Editing a minibinder against Nocardioides CheY

The target was CheY, a chemotaxis response regulator from Nocardioides.

Target sequence: MTSGQRPDTPRPAGAGGEGTPGPLRVLVADDFEPVRMLAVRMLQKLGYSEIEEAEDGQQAVDALAARRFDLLFLDLSMPKLSGQDVVRWLRSHPDRSDGLSIVVISASAHAERPVLNELGVTHVLPKPFRSQEIADVIKAIYGPA

Starting binder sequence: MSPREDRRIFARELREFMRELRAFRRAGSGASRARQRRLNRALARVLREAAKSPAMRRELIRVLRANASPELARSAITILEQLVALQ

Co-folded model of the target and the binder:
Amino acid sequence: MTSGQRPDTPRPAGAGGEGTPGPLRVLVADDFEPVRMLAVRMLQKLGYSEIEEAEDGQQAVDALAARRFDLLFLDLSMPKLSGQDVVRWLRSHPDRSDGLSIVVISASAHAERPVLNELGVTHVLPKPFRSQEIADVIKAIYGPA
Amino acid sequence: MSPREDRRIFARELREFMRELRAFRRAGSGASRARQRRLNRALARVLREAAKSPAMRRELIRVLRANASPELARSAITILEQLVALQ
């Protein structure tokens, strides 16, 4: 299996993760509605149309179990199951995590760095975020090197 | 919805937010997750209403700067500005 392949050209939103191109499916999991709404609206402006929301970690796991996603925005401090619990669940379910890019939404990325390193998460979006920051993290995942 | 009704709703939500903010601050470092969630819900509602007009935005910003911690005020104002920018 070839790892680390990078596209030579940026792919716009709407490209599927497997097979014939289709809209990328995004899950936004954060229990604070204004931040979740901002993420959804900013993703929509970037051309993403298949966006599902989760208000807590249990809803996030339920969504991940029910269907495949290409991109997950994940807050760590959620009720019921934490973001860490969601990542641990994903690691035990490779049929759901293969091809999934995870972006942690973090109020204090510096303070949370040891946890992020332990979880193996490389993409972080500061909370609160602005449009440029969400665009930058998506470019880091899908854009040219 | 009319501007008069929007202002009335905003005033109500601002009062609710202030009540929750004062309760949260009184709890200090011992604030429960439930109290944090109540504050966040009240904040979400007042942010939605404040985004509807410049006057309500200015009032909420003033209240946040006067009453919330600098970190909460900065965070809430950033969210408000982004909500307005995306309308």

Nothing here was measured: all structures and outcomes are computed predictions.

The first trial combined Arg33His in the binder's second helix with Ile79Leu in its fourth, and was expected to hurt. Arg33 had only grazed target Ser77, and histidine made no steady contact. Ile79 had rested against target Val35 and Pro128, whereas leucine lay against Phe32, Pro34 and Leu38. Binder Leu47 also lost target Pro34, and binder Leu86 lost target Met42. The differently branched side chain may have shifted the fit, but neither edit was tested alone.

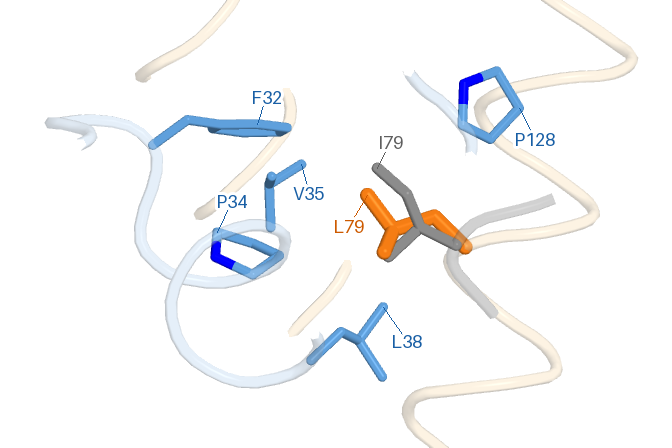
Ile79Leu near target Phe32, Pro34, Val35, Leu38 and Pro128, with the old side chain gray, the new one orange and target residues blue. Dashes in these pictures mark polar contacts in a single prediction; the text goes by what most predictions agree on, which may be fewer bonds.

Ile79Asp, again made on the starting design, had a strongly negative predicted effect. The binder could no longer be placed on the target with confidence. Isoleucine had covered nonpolar target Val35 and Pro128, where a carboxylate would probably shed water without finding a compensating partner.

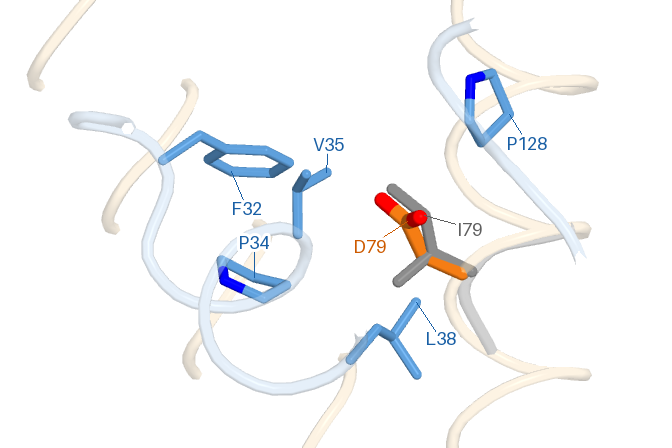
Ile79Asp laid onto the earlier design's pose, near target Val35 and Pro128.

Together, Leu47Ser in the second helix and Leu83Lys in the fourth were expected to hurt badly. The leucines had lain against target Pro34 and Leu38, respectively, and the variant had no reliable binding arrangement. Serine removes nonpolar bulk and lysine brings charge to a greasy surface, so either could have been responsible.

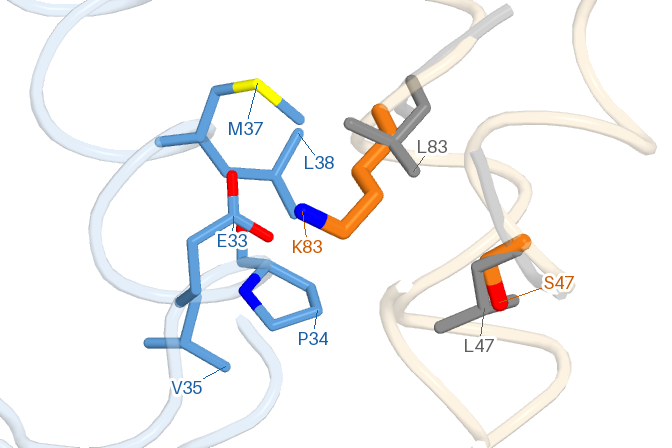
Leu47Ser and Leu83Lys laid onto the earlier design's pose, near target Pro34 and Leu38.

For Leu43Trp with Leu86His, the predicted effect was strongly negative. Leu43 had touched target Phe32, while Leu86, near the binder's C-terminus, had nestled against target Arg41, Met42 and Lys45. The variant's position on the target was uncertain. A bulky tryptophan might crowd the interface and a polar histidine might suit methionine poorly, but the trial did not separate them.

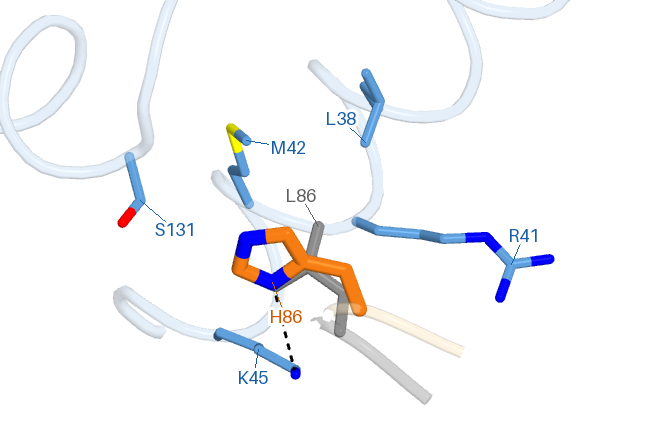
Leu86His beside target Arg41, Met42 and Lys45.

Ser75Met, in the fourth helix, was expected to help greatly. Serine had scarcely reached target Pro128, whereas methionine lay against Phe32, Lys127 and Pro128. Its long, flexible, nonpolar side chain probably filled space that serine left open. The second helix's contacts changed too. Binder Arg33 replaced binder Arg37 against target Pro79, and the salt bridge to target Glu33 passed from binder Arg48 to binder Arg41. This became the best design so far, and Met75 was carried forward.

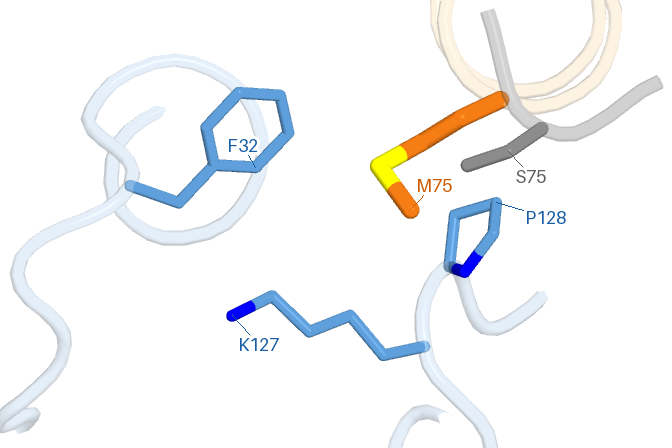
Ser75Met among target Phe32, Lys127 and Pro128.

The next trial added Leu72Met and Ile79Gln, both in the fourth helix, with a large negative predicted effect. Leu72 had brushed target Phe32, and its replacement had no lasting contact. Ile79 had by now sat against target Pro34, Leu38 and Pro128, and glutamine kept Pro34 and Leu38 but lost Pro128. An amide on this nonpolar patch was a plausible cause, though Leu72Met could have contributed.

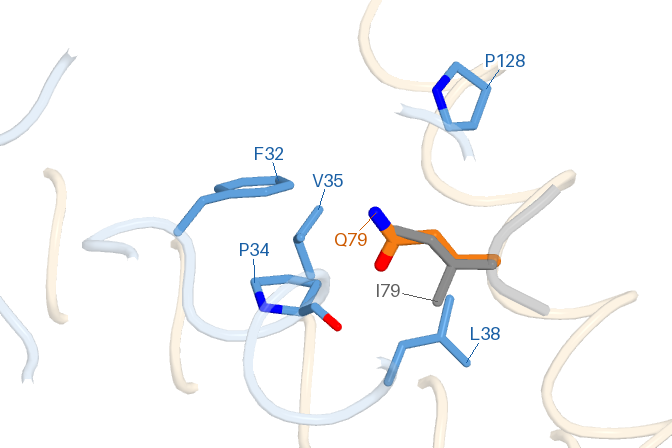
Ile79Gln near target Pro34, Leu38 and Pro128.

Arg41Asn, in the binder's second helix, was expected to hurt. The arginine had formed salt bridges with target Glu33 and Glu55. Asparagine still touched Glu33 but, being short and neutral, made neither bridge, which suggests that this acidic spot rewards a long, positively charged side chain.

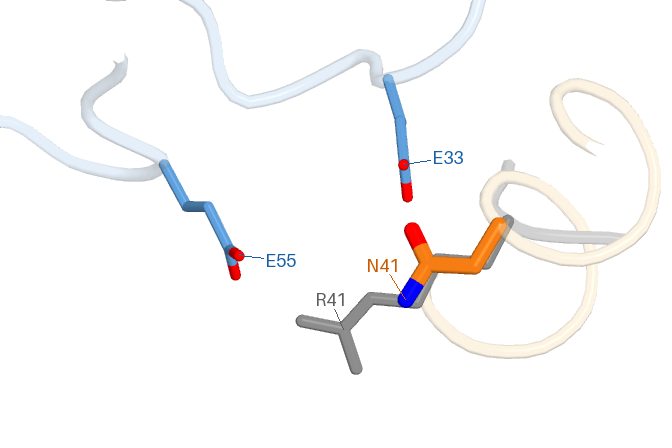
Binder Arg41Asn facing target Glu33 and Glu55.

The predicted effect of Arg33Glu with Leu72Phe was negative. Arg33 had leaned on target Pro79, which the shorter glutamate hardly reached. Phenylalanine did not keep Leu72's faint contact with target Phe32, and binder Arg48 parted from target Arg41. Reduced cover of the proline may have mattered, but the cost could not be assigned to either edit.

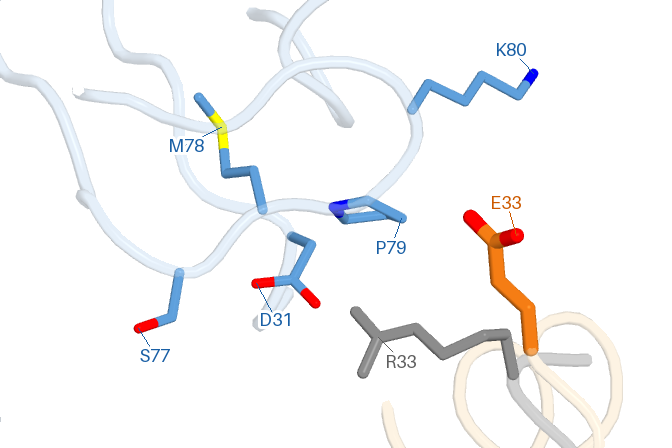
Binder Arg33Glu near target Pro79 and Asp31.

Ile79Lys was expected to hurt severely. Where isoleucine had met target Pro34, Leu38 and Pro128, lysine left the binder without a dependable placement. Given the aspartate result, this patch appeared to reject charge of either sign.

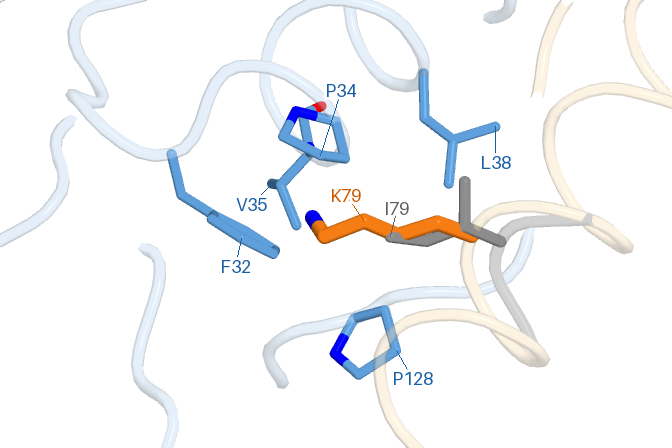
Ile79Lys laid onto the earlier design's pose, near target Pro34, Leu38 and Pro128.

Arg48Lys, in the second helix, made essentially no predicted difference. Arg48 had rested on target Met37 and Arg41, placing like charges close together, and lysine only skimmed both residues. Lost packing may have been offset by eased repulsion, or the contact may have been worth little. Arg48 stayed in the best design so far.

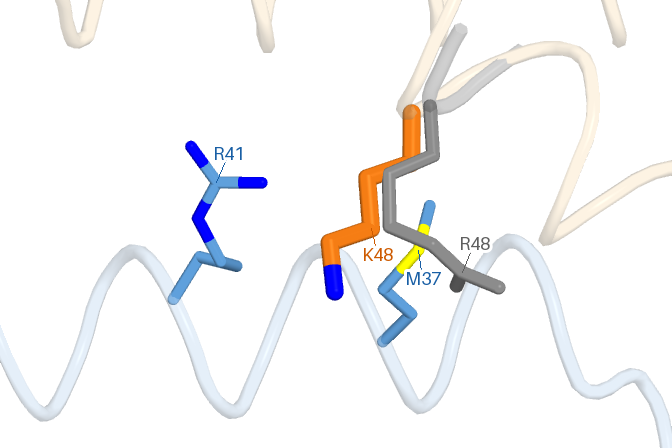
Arg48Lys beside target Met37 and Arg41.

With Asn40Gln, also in the second helix, the predicted effect was negative. Both amides touched target Phe32, but the surroundings changed. Binder Arg33 left target Pro79, and binder Arg41 lost its packing and salt bridge with target Glu33. Binder Arg48 bridged to Glu33 instead, and binder Ile79 gained target Phe32. The extra methylene may have nudged the binder into a less favorable position.

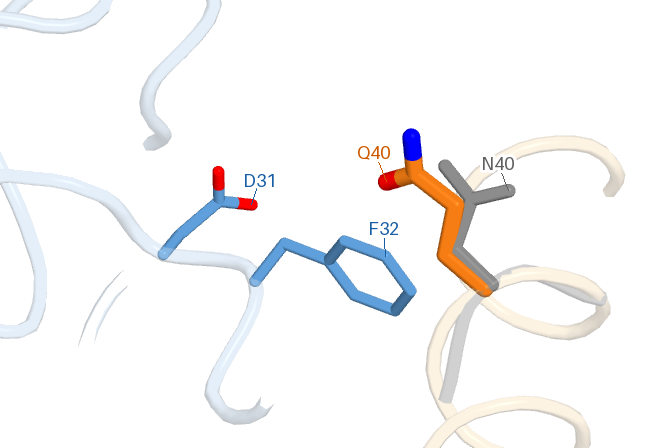
Asn40Gln near target Asp31 and Phe32, with the old binder laid onto the new pose.

Leu86Asn was expected to hurt considerably. Leucine had lain against target Arg41, Met42 and Lys45, with a backbone hydrogen bond to Lys45. Asparagine stayed against Arg41 and Lys45 but lost Met42 and the hydrogen bond, while binder Arg48 lost target Arg41. Despite its charged residues, this site seemed to favor a nonpolar group that could cover the methionine and the hydrocarbon stems around it.

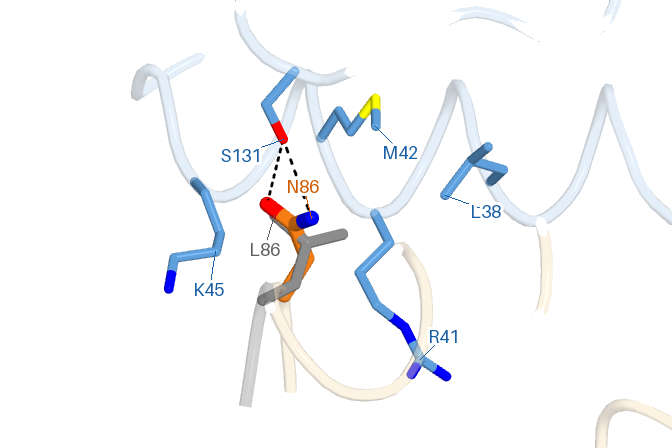
Leu86Asn among target Arg41, Met42 and Lys45.

Arg48Glu was then paired with Gln82Leu in the fourth helix, and the predicted effect was positive. Glu48 no longer touched target Met37, but turned the like-charge encounter with target Arg41 into a salt bridge. Gln82 had contacted target Leu38, Met42 and Arg130 and hydrogen-bonded to the Ser131 backbone. Leucine gave up Met42 and that bond, kept Leu38 and Arg130, and reached Pro128. Better charge pairing and added nonpolar packing were both plausible reasons, and neither was isolated. Both edits were carried forward in what was now the best design so far.

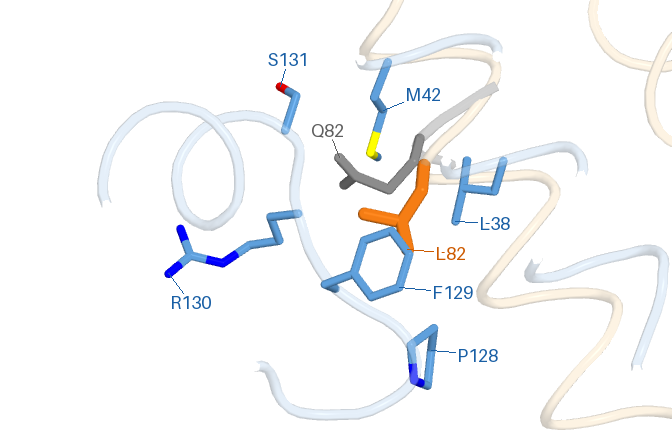
Gln82Leu near target Leu38, Met42, Pro128, Arg130 and Ser131.

Asn40Asp had a neutral predicted effect and was not kept. Aspartate touched target Phe32 as asparagine had. The two are nearly the same size, so, taken with the glutamine result, length seemed to matter more here than charge.

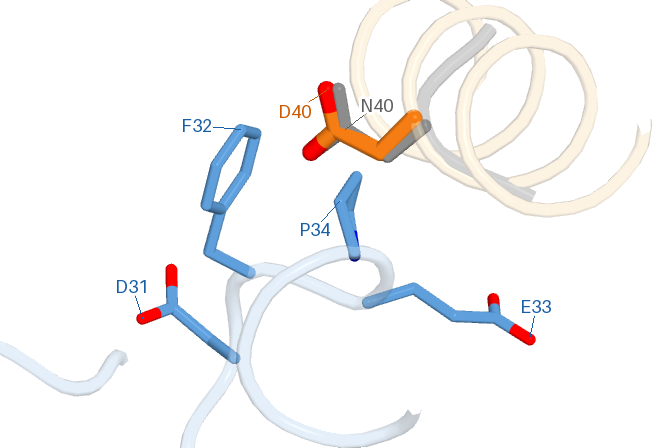
Asn40Asp beside target Asp31, Phe32, Glu33 and Pro34.

Leu82Pro was expected to hurt. Proline kept target Leu38 and picked up Met42, but lost leucine's contacts with Pro128 and Arg130. Its shorter reach may explain this, and because proline lacks a backbone amide hydrogen it may also have strained the fourth helix.

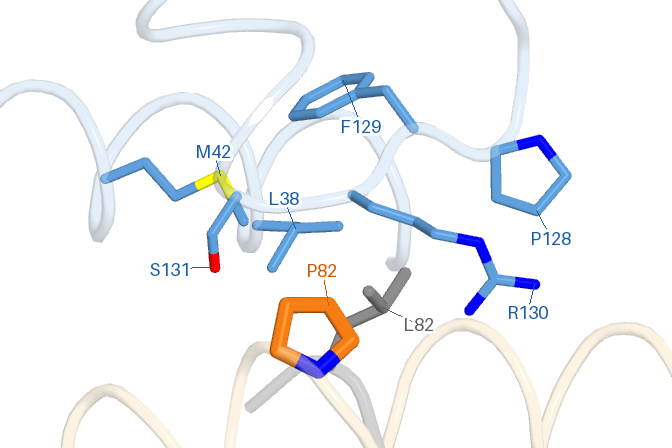
Leu82Pro near target Leu38, Met42, Pro128 and Arg130.

Made alone, Ile79Gln had a strongly negative predicted effect. Isoleucine in this design had pressed against target Pro34, whereas glutamine only grazed Pro34, Val35 and Leu38. Binder Met75 and Leu82 both lost target Pro128 as well. Glutamine was thus costly even without Leu72Met, apparently loosening the packing of its neighbors along the helix.

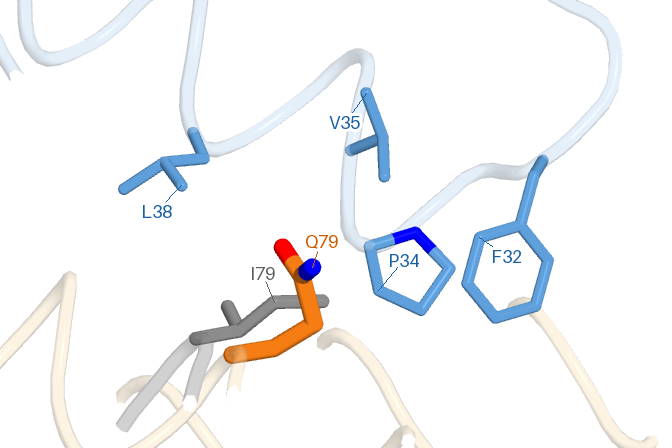
Ile79Gln near target Phe32, Pro34, Val35 and Leu38.

Ile9Ala, in the first helix, was expected neither to help nor to hurt. Neither side chain made steady contact with the target, which probably explains the indifference. The edit was not kept.

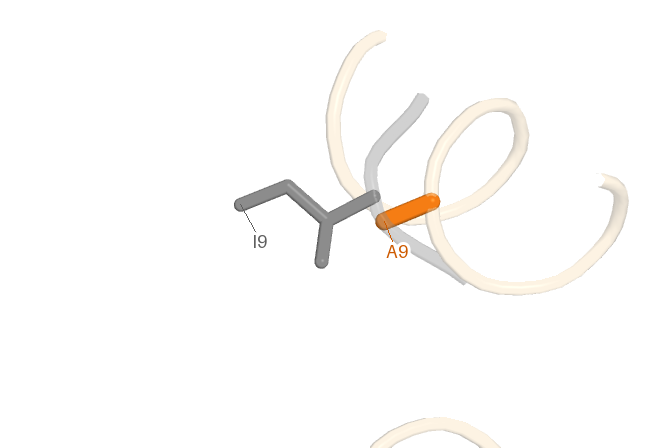
Ile9Ala, with no target residue close enough to be drawn.

The best design overall carried Arg48Glu, Ser75Met and Gln82Leu. It was predicted to be far better than the starting design, with a confidently modelled interface.

Final binder sequence: MSPREDRRIFARELREFMRELRAFRRAGSGASRARQRRLNRALARVLEEAAKSPAMRRELIRVLRANASPELARMAITILELLVALQ

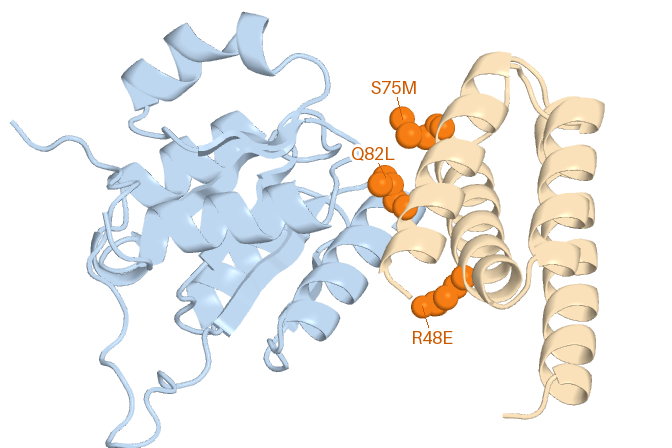
The final complex, with the target pale blue, the binder pale orange and side chains that differ from the start as orange spheres.

Against this target, the predictions favor a largely nonpolar face on the binder's fourth helix. The best-supported choices are methionine at 75 against target Phe32 and Pro128, isoleucine at 79 against target Pro34, and leucine at 86 against target Arg41, Met42 and Lys45. Leucine at 82 against target Leu38, Pro128 and Arg130 and leucine at 83 against target Met37 and Leu38 extend that face, though their individual contributions are less certain.

On the second helix, the predictions favor arginine at 41 to pair with target Glu33 and Glu55, and a short side chain such as asparagine or aspartate at 40 against target Phe32. Glutamate at 48 opposite target Arg41, arginine at 33 against target Pro79, and the leucines at 43 and 47 are supported only by combined edits. The predictions argue against charged or polar side chains at 79, asparagine at 41 or 86, glutamine at 40 and proline at 82.